# Reshaping a nanobody against a helix-turn-helix protein

The nanobody covers a largely hydrophobic patch of helices and loops, edged by charged side chains, on a helix-turn-helix protein from Sphingobacteriaceae.

Target sequence: MDNKPHATDVDTYLIEKVKELRTKKGISQAKLALALDVSVGYIGHVESPKDRTKYSLSMLPKLAAALECEYADLLPPI

Starting nanobody: QVQLVESGGGLVQAGGSLRLSCAASGSDVSAGIMGWYRQAPGKQRELVAAIYSGGDTLYADSVKGRFTISRDNAKNTVYLQMNSLKPGDTAVYYCNLLIREGGSLRQYWGQGTQVTVSS

Predicted structure:
Amino acid sequence: MDNKPHATDVDTYLIEKVKELRTKKGISQAKLALALDVSVGYIGHVESPKDRTKYSLSMLPKLAAALECEYADLLPPI
Amino acid sequence: QVQLVESGGGLVQAGGSLRLSCAASGSDVSAGIMGWYRQAPGKQRELVAAIYSGGDTLYADSVKGRFTISRDNAKNTVYLQMNSLKPGDTAVYYCNLLIREGGSLRQYWGQGTQVTVSS
Repeated sequence: MDNKPHATDVDTYLIEKVKELRTKKGISQAKLALALDVSVGYIGHVESPKDRTKYSLSMLPKLAAALECEYADLLPPI
Repeated sequence: QVQLVESGGGLVQAGGSLRLSCAASGSDVSAGIMGWYRQAPGKQRELVAAIYSGGDTLYADSVKGRFTISRDNAKNTVYLQMNSLKPGDTAVYYCNLLIREGGSLRQYWGQGTQVTVSS
């Protein structure tokens, strides 16, 4: 598979998985931002393909809680 | 470079206890999220326990109340205390570190240590 120069597989997977799960559950960017105690703009930047903004490692527990999933569900499968 | 080495596995009778260790080098165990995963023959690898950089812990329902994850920053080591072991706990146990390094989120895995619980 081709390596992409801008993001690791883990960051890209995490960002896309969070977007997938929040969308399926009907969770807006604003609602997710509130759960993470961040600005709505932050979520928009993270989800933008042109933006290099990434979720911080410390946000993983809050993400899992907000999405009602387990921590490992957000990481690439083995 | 980051390396993780698990130890402490072995054969133990049901009801017994084992303490697994994960010694890290090339990174601090408190710099990211440390996790213990296990994989039984024919099954997918599953998260057993995790300890976040801030010290908060997470456990799979199947081990809650029996297993305890802990961290010793001075020894750069994470432990899994496994009590009241059952034959269903038989698996290879893997240590995992999730860390942001150089702007990238990266995972590191140990080679695993076998735990076998006899009835």

Residues are numbered sequentially along each chain, not by an antibody scheme. The target's patch includes nonpolar Val10, Leu57, Pro61 and Leu75, aromatic Tyr71, a tail ending in Ile78, and charged Asp11 and Lys54. All structures and binding changes here are computed, and none is confirmed by measurement.

Each variant is built on the running best, initially the starting nanobody, and its mutations carry forward only if it takes that place.

## 1. I33R+R100Y

The predicted effect of I33R+R100Y on binding is strongly negative. In the starting nanobody, Ile33 in CDR1 rests against target Leu57 and Tyr71, while Arg100 in CDR3 forms a salt bridge with target Asp11. The variant cannot be placed reliably on the target. Burying a charge at position 33 is a plausible cause, but either mutation could contribute.

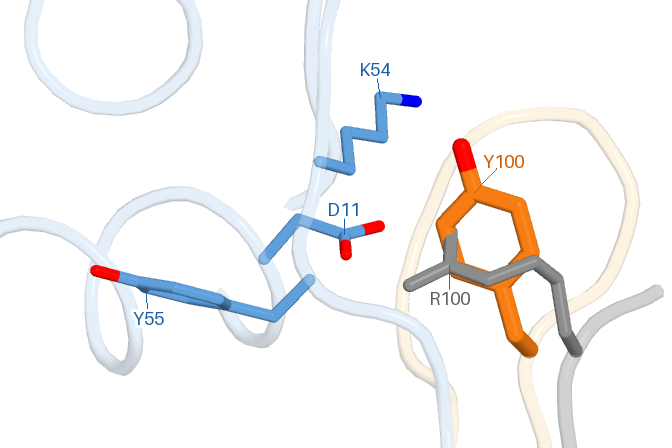
R100Y is laid onto the earlier pose, with the old side chain gray, the new one orange, and target Asp11, Lys54 and Tyr55 blue. In every panel, a dashed line is a polar contact in that particular model; the text counts only contacts that most of the models share.

## 2. A50V+R100E

Under A50V+R100E, predicted affinity goes up. Binder Val50 touches target Tyr71, as alanine does. Glu100 gives up arginine's salt bridge, lies against target Ser56 and Leu57, and hydrogen-bonds to the Leu57 backbone. Removing a positive charge near target Lys54 may also help, and that lysine gains a hydrogen bond from binder Ser104. Both mutations enter the running best.

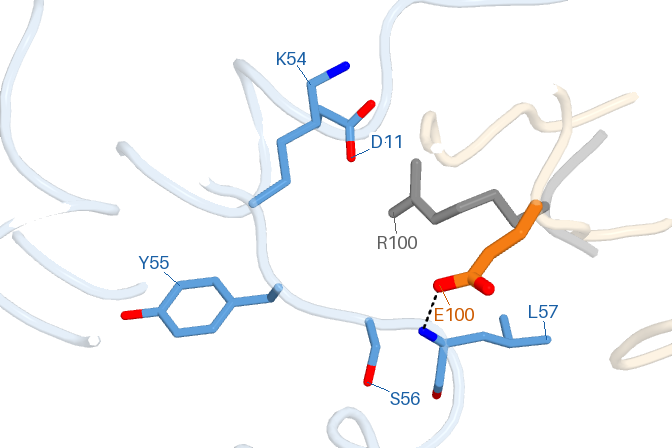
R100E is shown with target Asp11, Lys54, Ser56 and Leu57.

## 3. Y52L+S104R

Set against the running best, Y52L+S104R is predicted to bind less well. Binder Tyr52 spans target Pro61 and Tyr71, whereas leucine reaches only Pro61. Arg104 replaces serine's hydrogen bond to target Lys54 with a nearby like charge. Lost packing and repulsion could both matter.

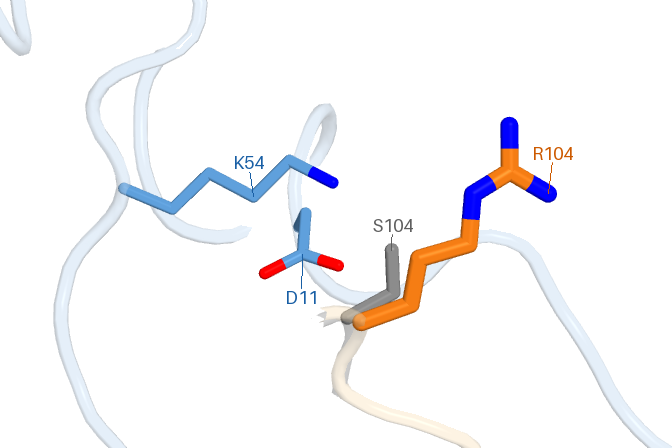
S104R is shown with target Asp11 and Lys54.

## 4. A31V+S104G

The computed effect of A31V+S104G is neutral. Binder position 31 only grazes target Leu57 with either side chain. Gly104 loses the hydrogen bond to target Lys54, which suggests that this bond is dispensable. The running best is unchanged.

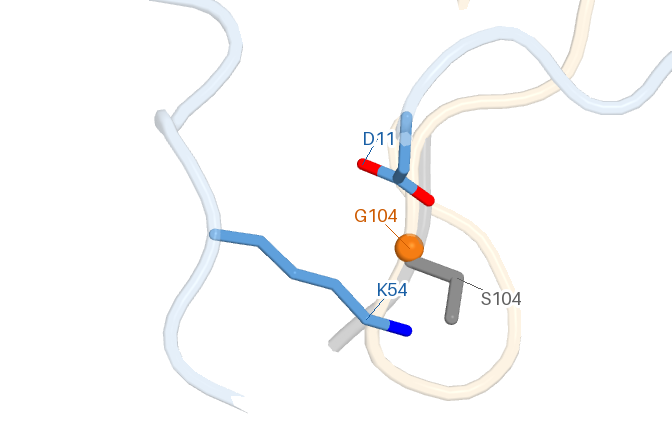
S104G appears beside target Asp11 and Lys54.

## 5. A31P+Q107H

Under A31P+Q107H, predicted affinity falls sharply. In the running best, Ala31 has little contact with the target, and Gln107 hydrogen-bonds to the backbone of target Pro76. Proline may distort CDR1, or histidine may fit poorly, but the modelled complex is too uncertain to tell.

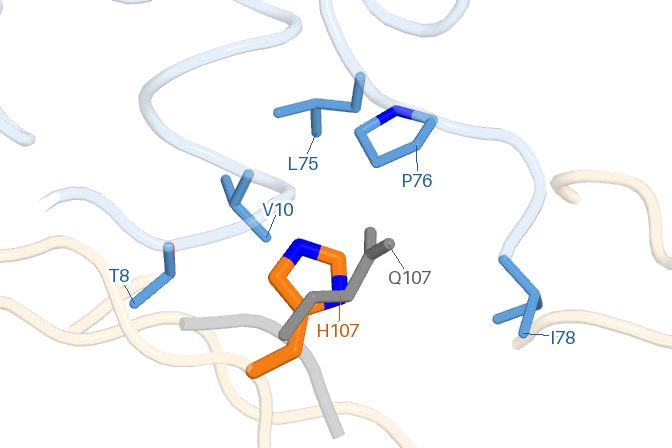
Q107H is shown among target Val10, Leu75, Pro76 and Ile78.

## 6. L105Y+Y108R

Compared with the running best, L105Y+Y108R has inferior predicted binding. Binder Leu105 nestles against target Val10, Asp11 and Leu57, with a backbone hydrogen bond to Asp11. Tyrosine reaches target Leu60 and Leu75, but the nanobody sits differently and that bond is gone. Arg108 also loses its predecessor's contact with target Ala7. Reaching new hydrophobic surface does not guarantee a better fit.

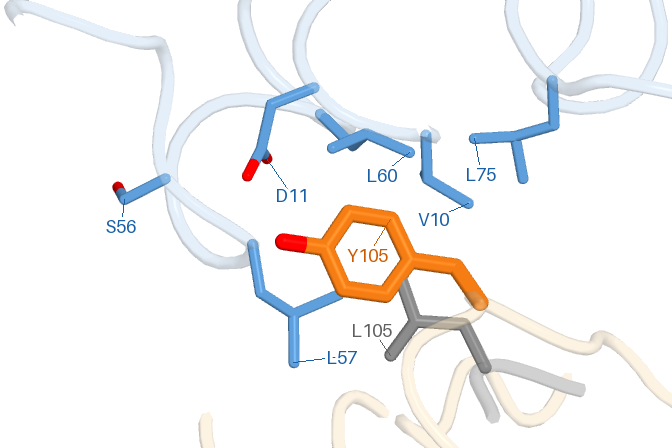
L105Y is shown with target Val10, Asp11, Leu57, Leu60 and Leu75, the old binder laid onto the new pose.

## 7. S104D+L105Y

The modelled effect of S104D+L105Y is strongly negative. Binder Tyr105 again reaches target Leu60 and Leu75 in an altered pose, without the backbone bond to Asp11. Although an acid might seem a natural partner for target Lys54, binder Asp104 merely brushes target Val10. The repeated shift suggests that tyrosine is too bulky for the original arrangement.

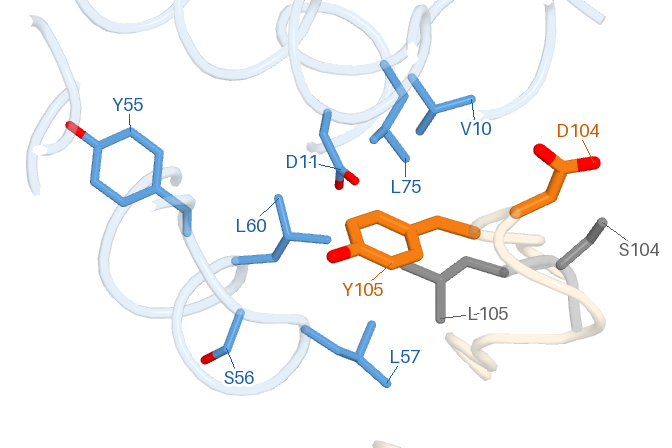
S104D+L105Y is shown with target Val10, Asp11, Leu57 and Leu75, the old binder laid onto the new pose.

## 8. L98E+L105R

Under L98E+L105R, expected affinity drops steeply, and no dependable pose emerges. Binder Leu98 normally lies against target Val10, Leu57 and Leu75, sharing Val10 and Leu57 with binder Leu105. Charged side chains probably pay heavily for shedding water to enter this greasy region.

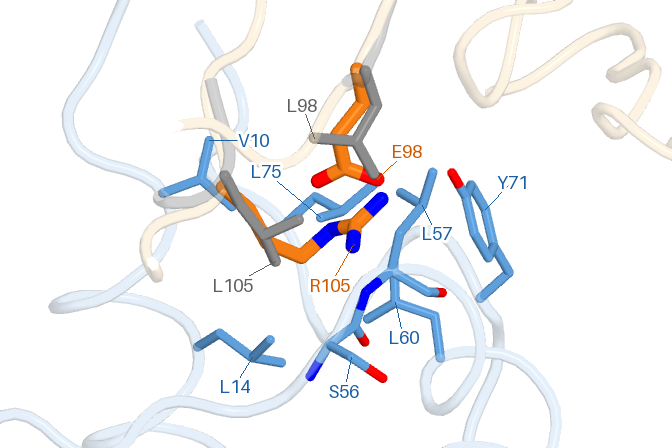
L98E+L105R is laid onto the earlier pose near target Val10, Leu57 and Leu75.

## 9. L98F+G103W

Against the running best, L98F+G103W is predicted to bind far less well. Phenylalanine keeps binder position 98 hydrophobic, while tryptophan replaces a glycine that only skims target Lys54. Glycine permits backbone turns that other residues resist, so losing it may disrupt CDR3. Without a trustworthy pose, this remains an inference.

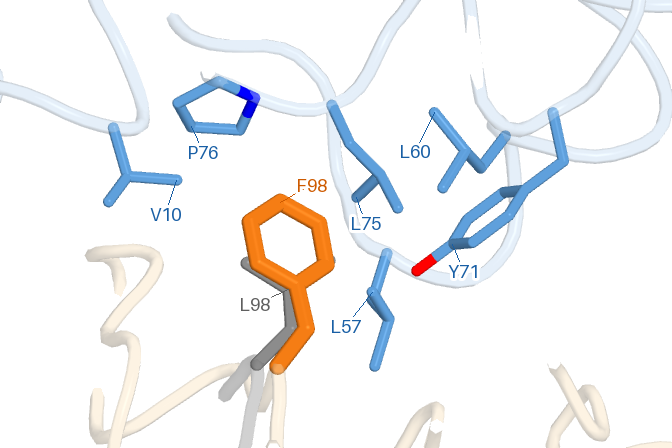
L98F is shown among target Val10, Leu57, Leu75 and Pro76.

## 10. L98A+S104G

The predicted effect of L98A+S104G is strongly negative, leaving the nanobody's placement unresolved. Because S104G is tolerated in variant 4, suspicion falls on L98A. Alanine is probably too short to fill the space that leucine occupies between target Val10, Leu57 and Leu75.

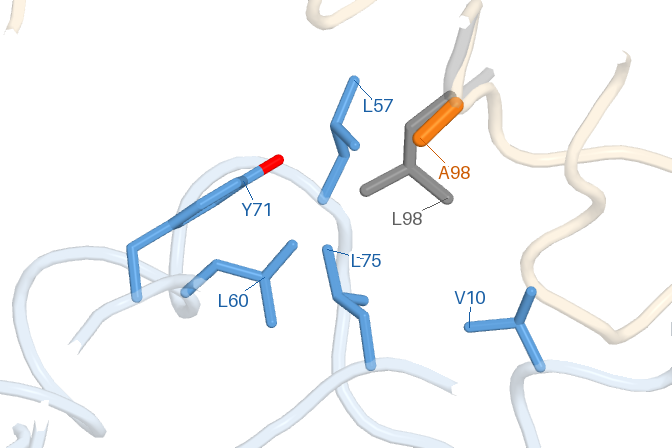
L98A is laid onto the earlier pose beside target Val10, Leu57 and Leu75.

## 11. V50A+Q107Y

Under V50A+Q107Y, computed affinity holds steady. Binder Ala50 still touches target Tyr71, and Tyr107 trades a hydrogen bond to the target backbone for packing against Val10, Leu75 and Pro76. The tolerated reversal hints that R100E drives the gain in variant 2, although Tyr107 could be masking a loss. Neither mutation is kept.

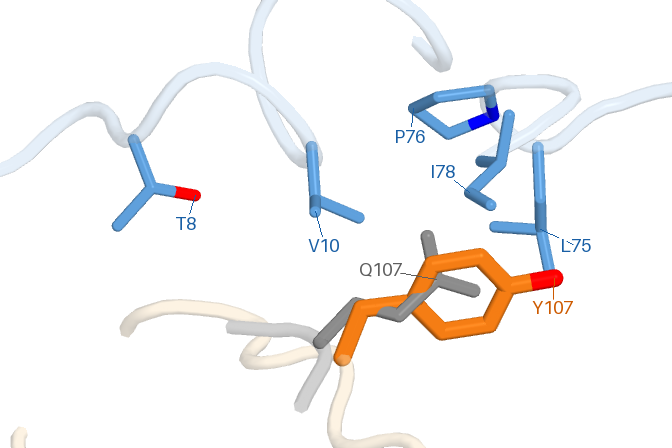
Q107Y is shown with target Val10, Leu75 and Pro76.

## 12. S104T+L105W

Set beside the running best, S104T+L105W shows far inferior predicted binding and no reliable pose. Threonine preserves a hydroxyl at binder position 104, whereas tryptophan greatly enlarges the side chain facing target Val10 and Leu57. Together with the Tyr105 variants, this suggests that large rings suit position 105 poorly.

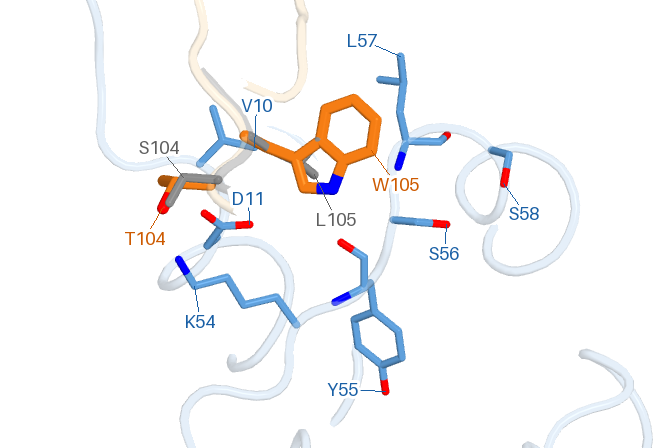
S104T+L105W is laid onto the earlier pose near target Val10, Asp11, Lys54 and Leu57.

## 13. I33L+R106K

The computed effect of I33L+R106K is strongly negative. Binder Leu33 retains isoleucine's contacts with target Leu57 and Tyr71, and position 106 stays at the fringe, near target Thr8. The contacts do not explain so large a loss from such conservative mutations.

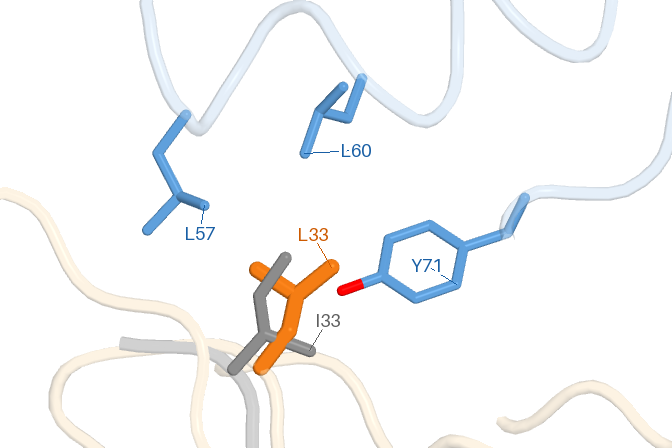
I33L is shown with target Leu57, Leu60 and Tyr71.

## 14. Y52F+L105I

Under Y52F+L105I, predicted affinity rises. Binder Phe52 sheds a hydroxyl but keeps its ring against target Pro61 and Tyr71. Ile105 preserves the packing with target Val10 and Leu57 and the backbone bond to Asp11. Elsewhere, binder Ser104 gains a hydrogen bond to target Asp11, while binder Ile33 loses touch with target Tyr71. A subtly better fit at either site may be responsible, and both mutations join the running best.

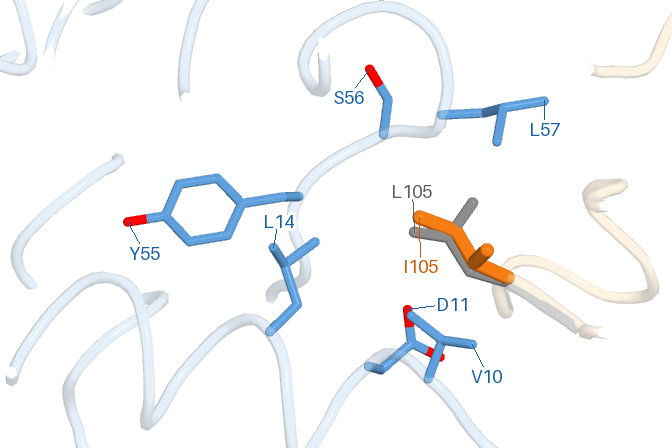
L105I is shown with target Val10, Asp11 and Leu57.

## 15. L58N+R106G

Compared with the running best, L58N+R106G is predicted to bind more weakly. Binder Leu58 contacts target Tyr71 in the current design, but Asn58 finds no lasting partner here. Gly106 loses arginine's glancing contact with target Thr8, and the bond from binder Ser104 to target Asp11 disappears. This variant alone cannot separate the two mutations.

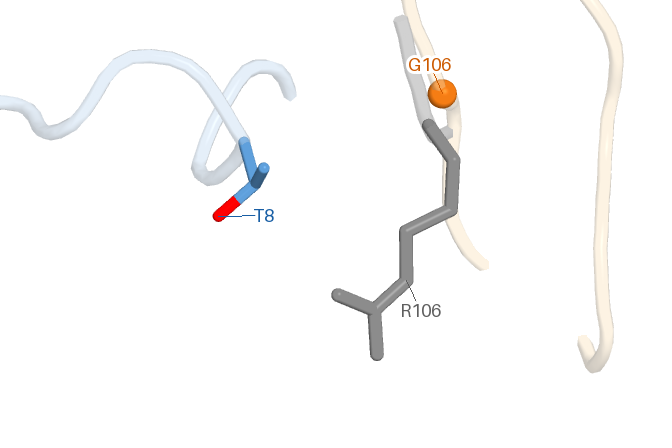
R106G is shown near target Thr8.

## 16. V50L+R106G

The modelled effect of V50L+R106G is strongly negative. Binder Leu50 still meets target Tyr71, and Gly106 forfeits only a marginal contact, so the interface offers little explanation. R106G is shared with the previous variant, raising the possibility that glycine here loosens CDR3.

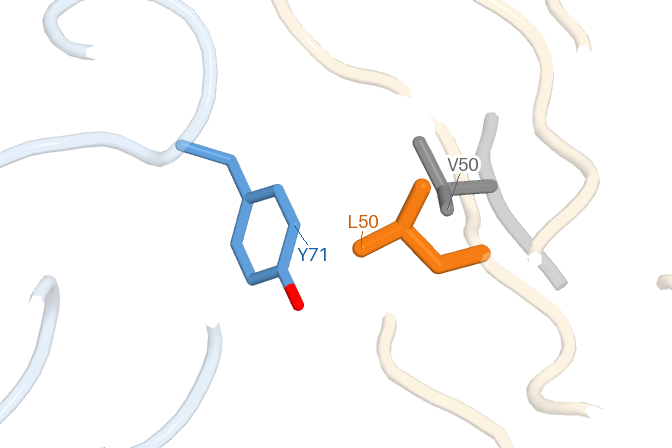
V50L is shown beside target Tyr71.

## 17. V50L+L58N

Under V50L+L58N, computed affinity goes up, and the pair enters the running best. Binder Leu50 now bridges target Tyr71 and Leu75, while Asn58 stays against Tyr71. In the framework, Tyr37 gains contact with target Pro77, and Leu47 with target Tyr71.

Each mutation fares badly alongside R106G, which points to the glycine as the liability. Leu50 and Asn58 may also depend on each other. Either way, a losing pair need not rule out both of its members.

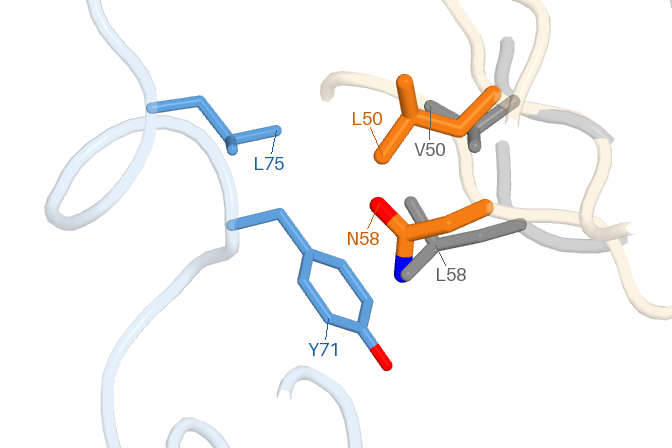
V50L+L58N is shown with target Tyr71 and Leu75.

## 18. N58Q+E100Y

Against the running best, N58Q+E100Y has far inferior predicted binding. Binder Gln58 maintains contact with target Tyr71. Tyr100 lies along target Ser56 and Leu57 but lacks glutamate's hydrogen bond to the Leu57 backbone. Bonds from binder Ser104 to target Lys54 and from binder Gln107 to the target Ile78 backbone also vanish. Glutamate may therefore anchor CDR3 in a way that packing cannot replace, though its role is not isolated.

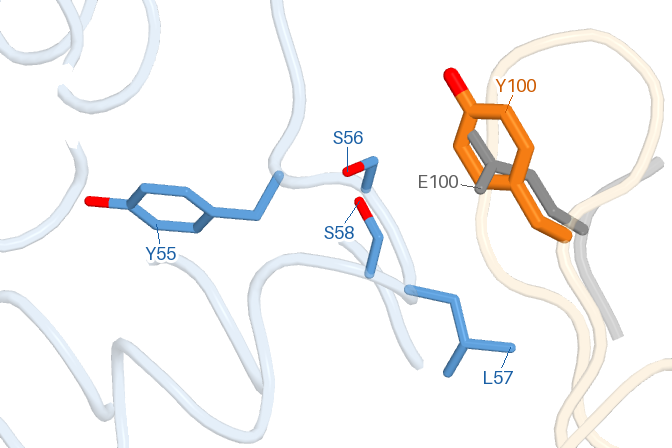
E100Y is shown with target Tyr55, Ser56, Leu57 and Ser58.

## 19. L98F+I99T

The predicted effect of L98F+I99T is neutral, so the running best stands. Binder Phe98 covers target Val10, Leu57 and Leu75 and extends to Pro76, while position 99 remains peripheral. Phenylalanine's acceptance here makes G103W the likelier problem in variant 9, although the surrounding sequence differs.

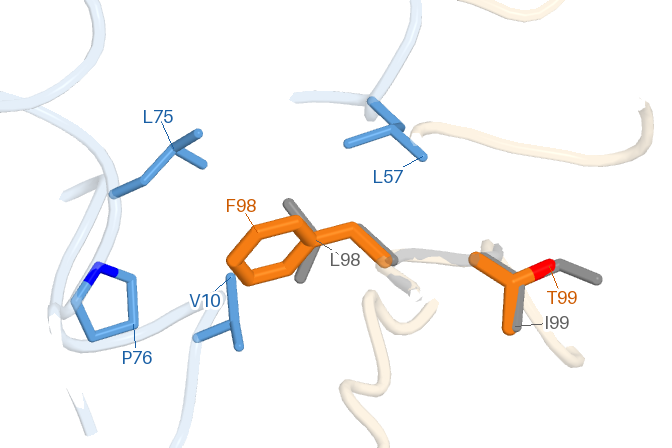
L98F+I99T is shown with target Val10, Leu57, Leu75 and Pro76.

## The final design

The overall best is variant 17, which carries A50L+Y52F+L58N+R100E+L105I relative to the start. It is predicted to bind far better than the starting nanobody, and its interface is modelled with confidence.

Final sequence: QVQLVESGGGLVQAGGSLRLSCAASGSDVSAGIMGWYRQAPGKQRELVALIFSGGDTNYADSVKGRFTISRDNAKNTVYLQMNSLKPGDTAVYYCNLLIEEGGSIRQYWGQGTQVTVSS

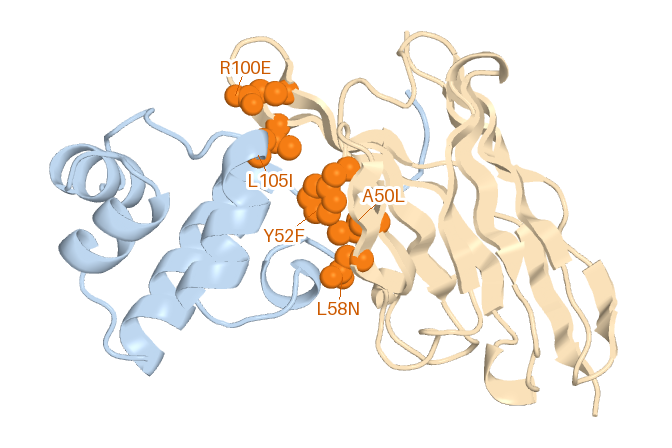
The final complex shows the target in pale blue and the binder in pale orange, with side chains that differ from the start as orange spheres.

## What this target wants from a binder

The predictions favor well-sized hydrophobic side chains over target Val10, Leu57 and Leu75: leucine or phenylalanine at binder position 98, isoleucine or leucine at 105, and the original isoleucine at 33. Around target Tyr71, they favor an aromatic ring at binder position 52 and Leu50 paired with Asn58. Framework residues Tyr37, Arg45 and Trp109 cover the target's tail, while Leu47 meets target Tyr71 and Ala72.

At the polar edge, they favor glutamate at binder position 100, hydrogen-bonded to the target Leu57 backbone, and a CDR3 shape that preserves the backbone bond from position 105 to target Asp11.

They disfavor charges at binder positions 33, 98 and 105, alanine at 98, large rings at 100, 103 and 105, charged residues at 104, and replacement of Arg106 despite its scant contact. Because every variant changes two residues, these preferences are inferences, firmest where several variants agree.